Engineer: The binder is a nanobody, and its target is a homing endonuclease LAGLIDADG domain-containing protein from Bacillales.

Target: MIDFISDFLSGGVGFSTGVLDTRKIDSNIRLLRKKEWFKKIYENNQYYSLLIGNREVRAYLQSNFRVKRMIRNEKSQAKFLLLLNKKLKI

Starting design: QVQLQESGGGLVQAGGSLRLSCAASGYNGFFLVTAWYRQAPGKEREFVAAITFLGSINYADSVKGRFTISRDNAKNTVYLQMNSLKPEDTAVYYCAASSFFSLSDPLYWGQGTQVTVSS

Computed backbone of the complex, before any changes:
Amino acid sequence: MIDFISDFLSGGVGFSTGVLDTRKIDSNIRLLRKKEWFKKIYENNQYYSLLIGNREVRAYLQSNFRVKRMIRNEKSQAKFLLLLNKKLKI
Amino acid sequence: QVQLQESGGGLVQAGGSLRLSCAASGYNGFFLVTAWYRQAPGKEREFVAAITFLGSINYADSVKGRFTISRDNAKNTVYLQMNSLKPEDTAVYYCAASSFFSLSDPLYWGQGTQVTVSS
């Protein structure tokens, strides 16, 4: 079920689209940094630039539920790594 | 440009050991899968072993128990330790890498390194 009337969706029903909750995102990054696979990503300059500046990557990390899955679930980790590699400038 | 360079090949007696290295350069991120393939004269290229960024490992049945794949992320290098070598292991060994969790496409390939196992 989709519920778009929650203020949980970036500060209001469809009117604050594109606003990122930077406090939540950075908190989630701190949690993920405890994992060795993510620490490698964070320490790589190209991926770090995506984590701090790419809107799609940051929006992906805004979900507490998705981040909690990424901590333990390998398929969820793989999905995020694929997102990062698609955004990486080669 | 992305380049993969294999090294460590050579001539070895049956029962001996070799360690192959695959060093990657020119890629700013991490490969999500790195694999070894081999091709003997007159045969199709065949899969040998693969390792993913997350640590999962797969081997071909013909090498399981004798070969070990590993990765050194600090050196951006993948290794293939080959023990108990047999004449049928004689082939050119190729390193391949992908930015996806798939060996289908796109893949990057090295130039290959010759392994010759004599009886």

How does it sit, numbering each chain sequentially rather than by an antibody scheme?

Analyst: Every structure and outcome here is computed, with no lab measurement behind it. The binder lies against a mostly helical surface. In CDR1, F30 rests on target I41, N44 and Y47. In CDR2, F53 and L54 cover a patch around target W37, I41 and L81. In CDR3, F100 and F101 meet target L82. This design is the first baseline, and a candidate replaces the baseline only by outperforming it.

Engineer: What happens with S56D and F101I?

Analyst: The candidate underperforms in silico, with no reliable pose. S56 hydrogen-bonds to target E74, which aspartate may repel. Isoleucine may also cover target A78, L81 and L82 less well than the F101 ring.

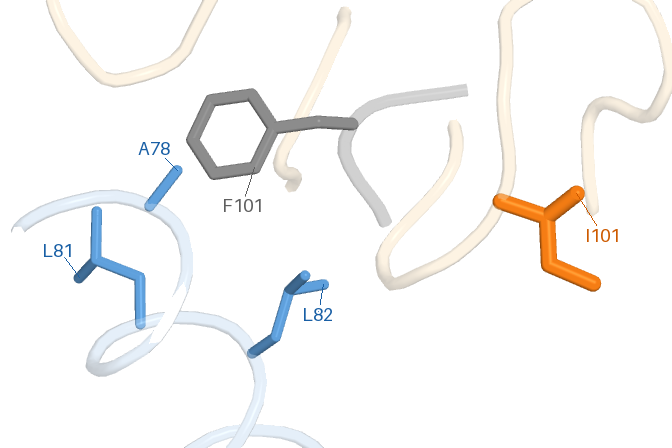
F101I laid onto the earlier pose near target A78, L81 and L82, with the old side chain gray, the new orange and target residues blue. Only one of the repeated predictions is pictured each time, with dashes for its possible hydrogen bonds; some don't hold up in repeat predictions, and the text doesn't count them.

Engineer: And G29D with L54V?

Analyst: It underperforms in silico, and its placement is uncertain. G29 only grazes the target, while L54 nestles among target W37, E74, Q77, A78 and L81. Valine may fall short there, or aspartate may crowd CDR1.

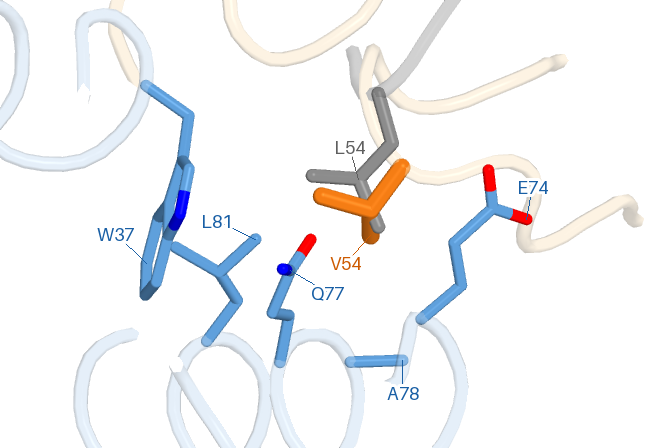
L54V beside target W37, E74, Q77, A78 and L81.

Engineer: What about S56R and S99L?

Analyst: This pair outperforms in silico and becomes the baseline. R56 turns the hydrogen bond with target E74 into a salt bridge, while L99 keeps a backbone bond to target N85. Charge pairing may help, though neither edit is isolated.

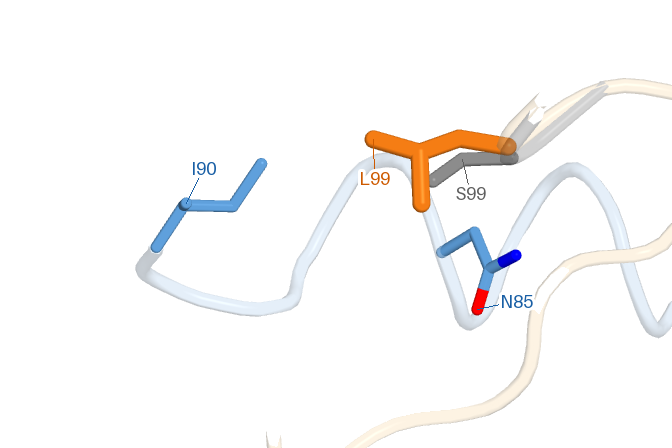
S99L beside target N85 and I90.

Engineer: Y27N and Y108F?

Analyst: They underperform in silico, leaving no dependable pose. Binder Y27 leans on target I90, which Y108 in CDR3 only brushes. Small, polar asparagine may give up that packing.

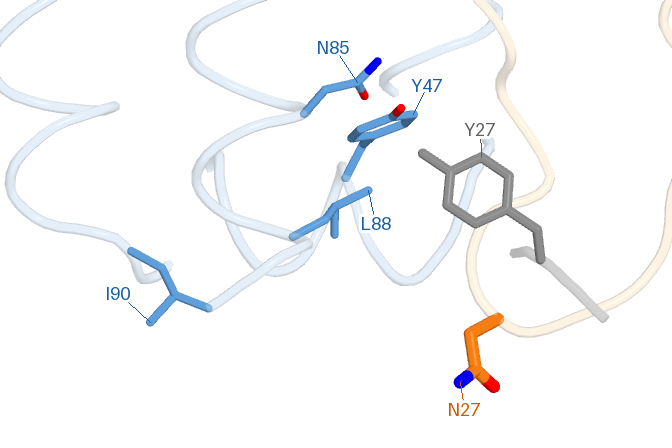
Y27N near target Y47, N85, L88 and I90.

Engineer: How do L32N and F100M fare?

Analyst: The candidate underperforms heavily in silico and cannot be placed with confidence. L32 sits against target L81 and L82, and F100 shares the latter. A polar amide and a flexible methionine probably make a poorer cover for these leucines.

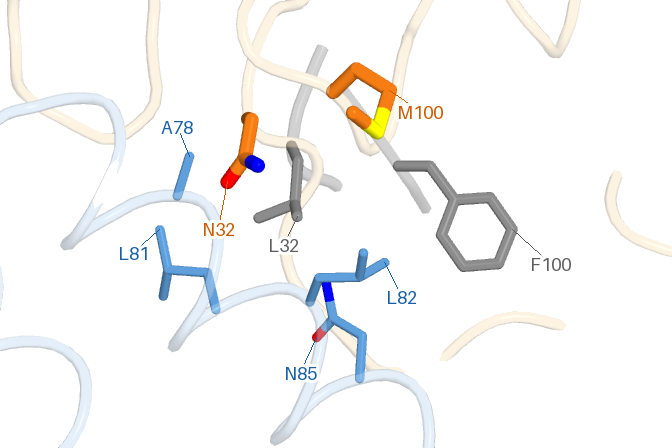
L32N and F100M near target A78, L81, L82 and N85.

Engineer: And L54N with L99F?

Analyst: In silico it underperforms by a wide margin, without a trustworthy pose. Asparagine would put a polar group where L54 meets target W37 and L81, a likely cost. L99 bonds to target N85 through its backbone, so phenylalanine's effect is unclear.

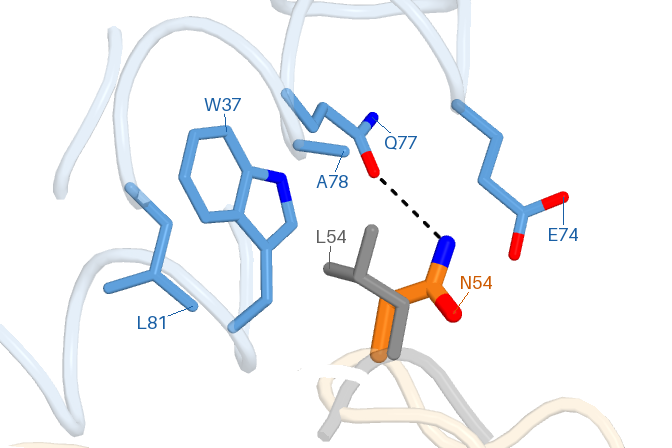
L54N beside target W37, E74, Q77, A78 and L81.

Engineer: What do L32F and F53W do?

Analyst: They underperform in silico. F32 adds target A78, and W53 trades target K40 for W37 and Q77. Binder F30 gains target L81, but binder L54 and F101 lose it, and framework N73 leaves target K40. The larger rings may displace their neighbours.

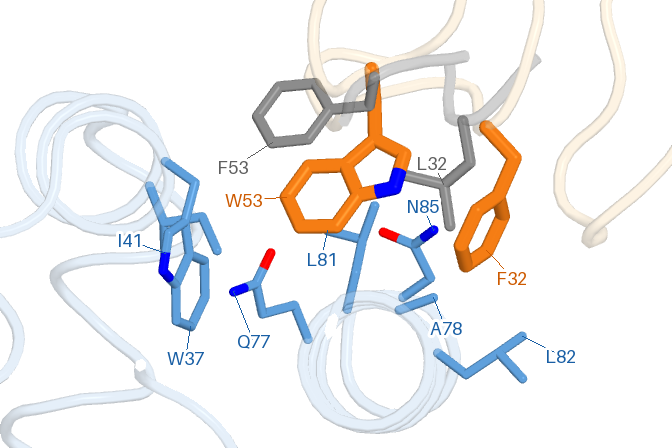
F53W and L32F near target W37, I41, Q77, A78 and L81.

Engineer: N28S with F30Y?

Analyst: It roughly ties in silico, so the baseline stays. S28 keeps the backbone bond to target N44 and adds a hydrogen bond to target Q46, while Y30 bonds to the backbone of target K40. The new bonds may merely repay the cost of shedding water.

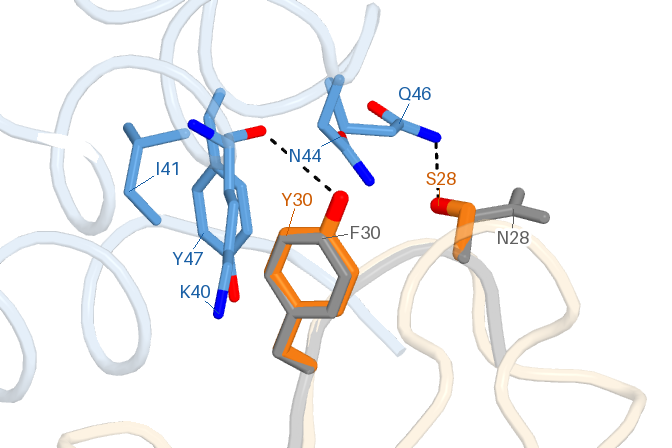
F30Y and N28S near target K40, I41, N44, Q46 and Y47.

Engineer: And F30Y with F53I?

Analyst: That combination underperforms in silico. Y30 again bonds to target K40. I53 makes a backbone bond there too, but loses the ring's packing against target K40, I41 and L81, which seems the likelier cost.

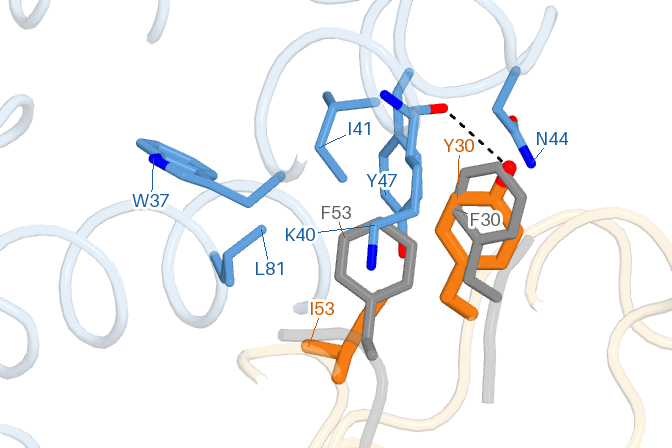
F30Y and F53I near target K40, I41, Y47 and L81.

Engineer: What about G29M and L32A?

Analyst: The candidate underperforms badly in silico, and no clear pose emerges. Alanine probably cannot reach target L81 and L82 as L32 does, and methionine may not fit where G29 skims target Y47 and L88.

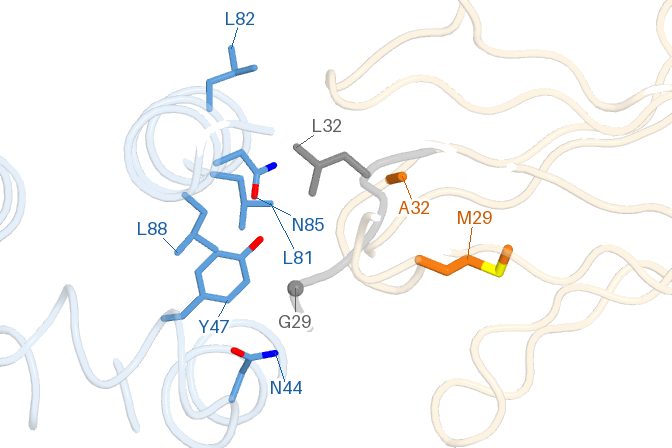
L32A and G29M near target Y47, L81, L82 and L88.

Engineer: N28K and D105G?

Analyst: They outperform in silico, and both enter the baseline. Like asparagine, K28 bonds through its backbone to target N44 and lies against target Q46. Position 105 in CDR3 has no lasting contact before or after, so the contacts don't explain the gain.

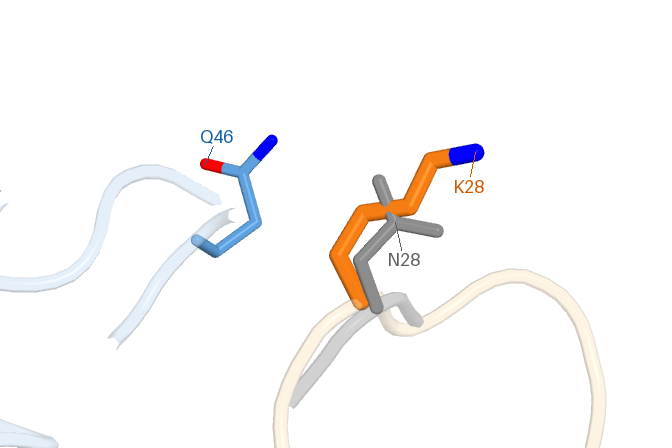
N28K beside target Q46.

Engineer: How do L99K and F101Y fare?

Analyst: This candidate outperforms in silico and takes over as baseline. K99 retains the backbone bond to target N85. Y101 keeps target A78 but exchanges target L81 and L82 for packing and a hydrogen bond with E74, and binder Y27 loses target I90. The hydroxyl plausibly suits that acidic edge, though lysine may contribute.

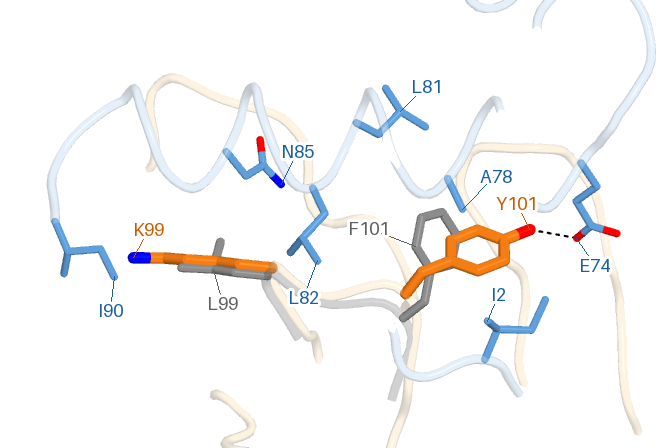
F101Y and L99K near target E74, A78, L81, L82 and N85.

Engineer: And F30Y with L54Y?

Analyst: It underperforms sharply in silico, with no credible pose. Since F30Y appears in an earlier tie, suspicion falls on Y54, perhaps too bulky for leucine's place among target W37, Q77, A78 and L81.

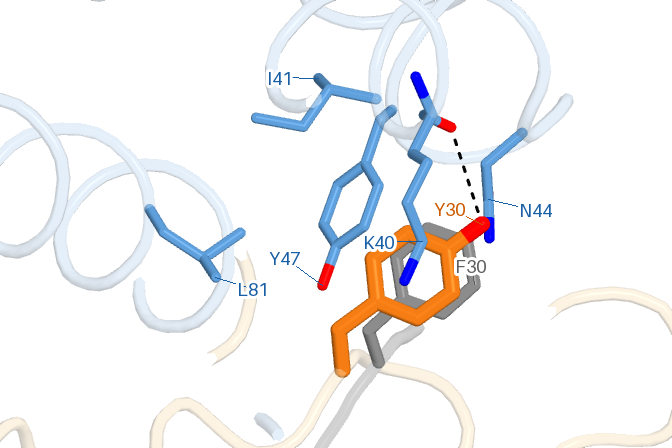
F30Y near target K40, I41, N44, Y47 and L81.

Engineer: What do F53W and S102I do?

Analyst: In silico they underperform by a long way. W53 loses target I41, while I102 in CDR3 reaches target D3, where serine only skirted target I2. Binder Y27 regains target I90, but binder N73 and Y101 stop packing against target K40 and E74, respectively. Tryptophan may again disturb the fit.

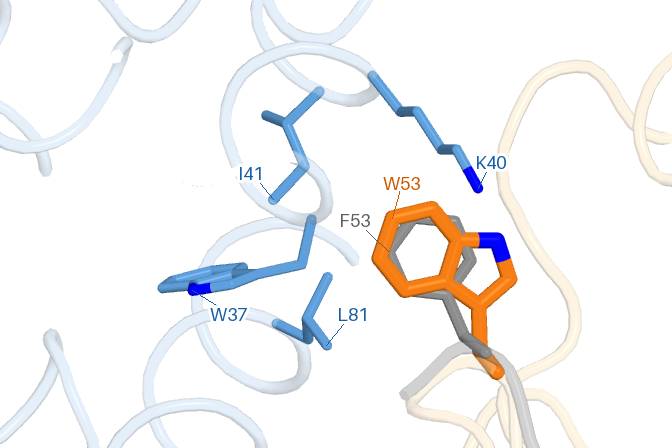
F53W beside target W37, K40, I41 and L81.

Engineer: Y101P with L103H?

Analyst: The pair underperforms severely in silico. P101 touches target L82 but gives up tyrosine's hold on target E74 and A78, and several other contacts shift. Position 103 makes no stable contact either way. Proline may also reshape CDR3.

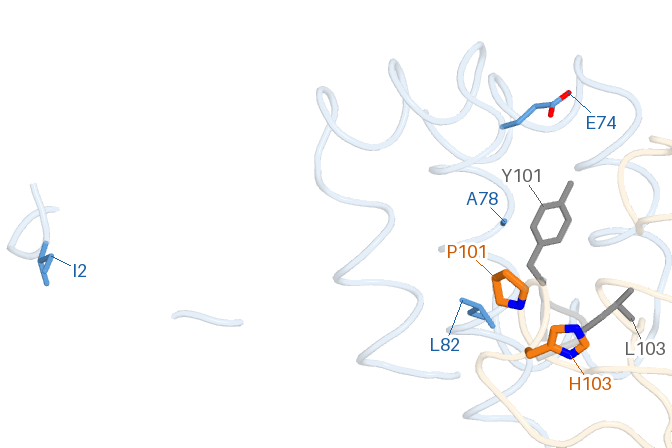
Y101P and L103H near target I2, E74, A78 and L82.

Engineer: What about V33L and F53I?

Analyst: This candidate greatly underperforms in silico. F53 spans target W37, K40, I41 and L81, whereas I53 scarcely reaches the last of these, suggesting that the flat ring matters. Binder position 33 has no steady contact with either side chain, though it could act indirectly.

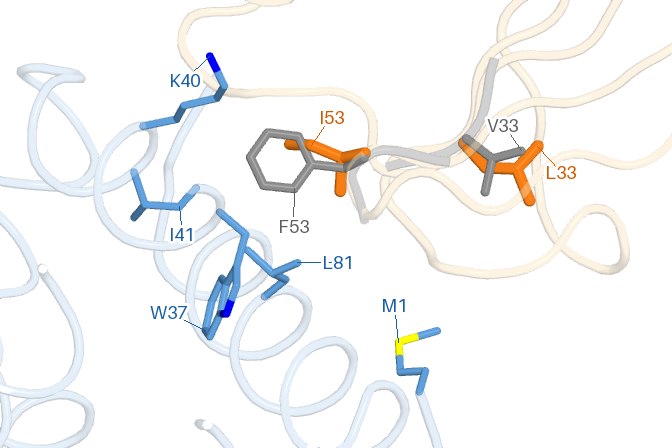
F53I and V33L near target W37, K40, I41 and L81.

Engineer: And F30L with Y101K?

Analyst: It underperforms steeply in silico, and its pose is unresolved. The edits remove one ring from target K40, I41, N44 and Y47, and another from target E74 and A78. Lysine could pair with that glutamate, but apparently cannot make up for the losses.

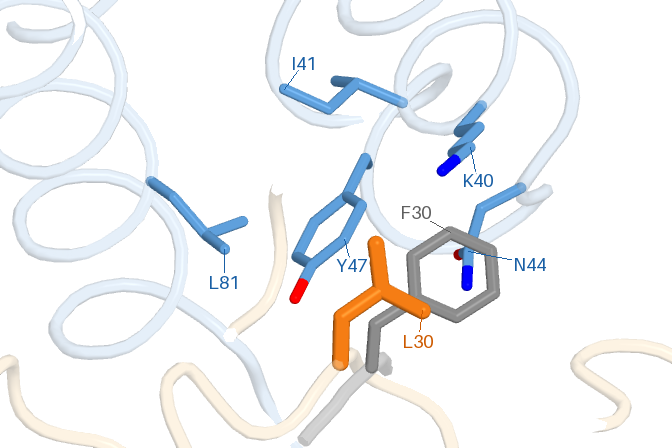
F30L near target K40, I41, N44, Y47 and L81.

Engineer: Which design comes out best overall?

Analyst: The one carrying N28K, S56R, S99K, F101Y and D105G relative to the start, which it far outperforms in silico. Its predicted interface is moderately confident. Binder Y27 now bonds to target N85 and rests on target L88, while the R56 salt bridge is no longer among the steady contacts.

Final design: QVQLQESGGGLVQAGGSLRLSCAASGYKGFFLVTAWYRQAPGKEREFVAAITFLGRINYADSVKGRFTISRDNAKNTVYLQMNSLKPEDTAVYYCAASKFYSLSGPLYWGQGTQVTVSS

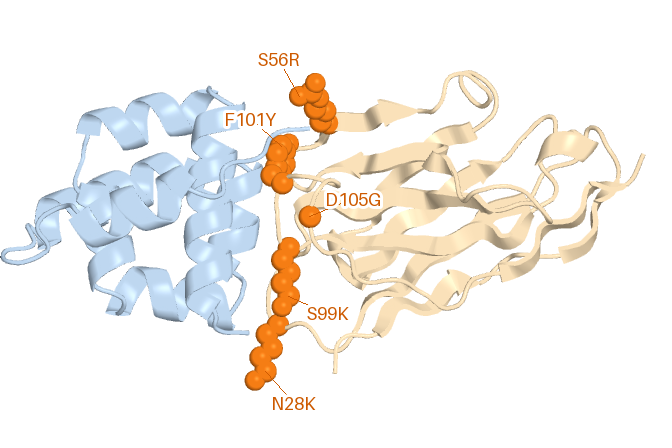
The final complex, with the target pale blue, the binder pale orange and side chains that differ from the start as orange spheres.

Engineer: What does this target want from a binder?

Analyst: The edits come in pairs, so single-position preferences are inferences. The predictions favor a closely fitted hydrophobic centre: an aromatic ring at binder position 30 against target I41 and Y47, phenylalanine at 53 and leucine at 54 around target W37 and L81, and leucine at 32 and phenylalanine at 100 over target L81 and L82. At the rim they favor tyrosine at 101 bonding to target E74, and possibly arginine at 56. Binder positions 28 and 99 bond through their backbones to target N44 and N85, and accept several side chains, including lysine.

The predictions disfavor polar or smaller residues at 32 and 54, removing the rings at 30, 53 or 101, and extra bulk at 32, 53 or 54.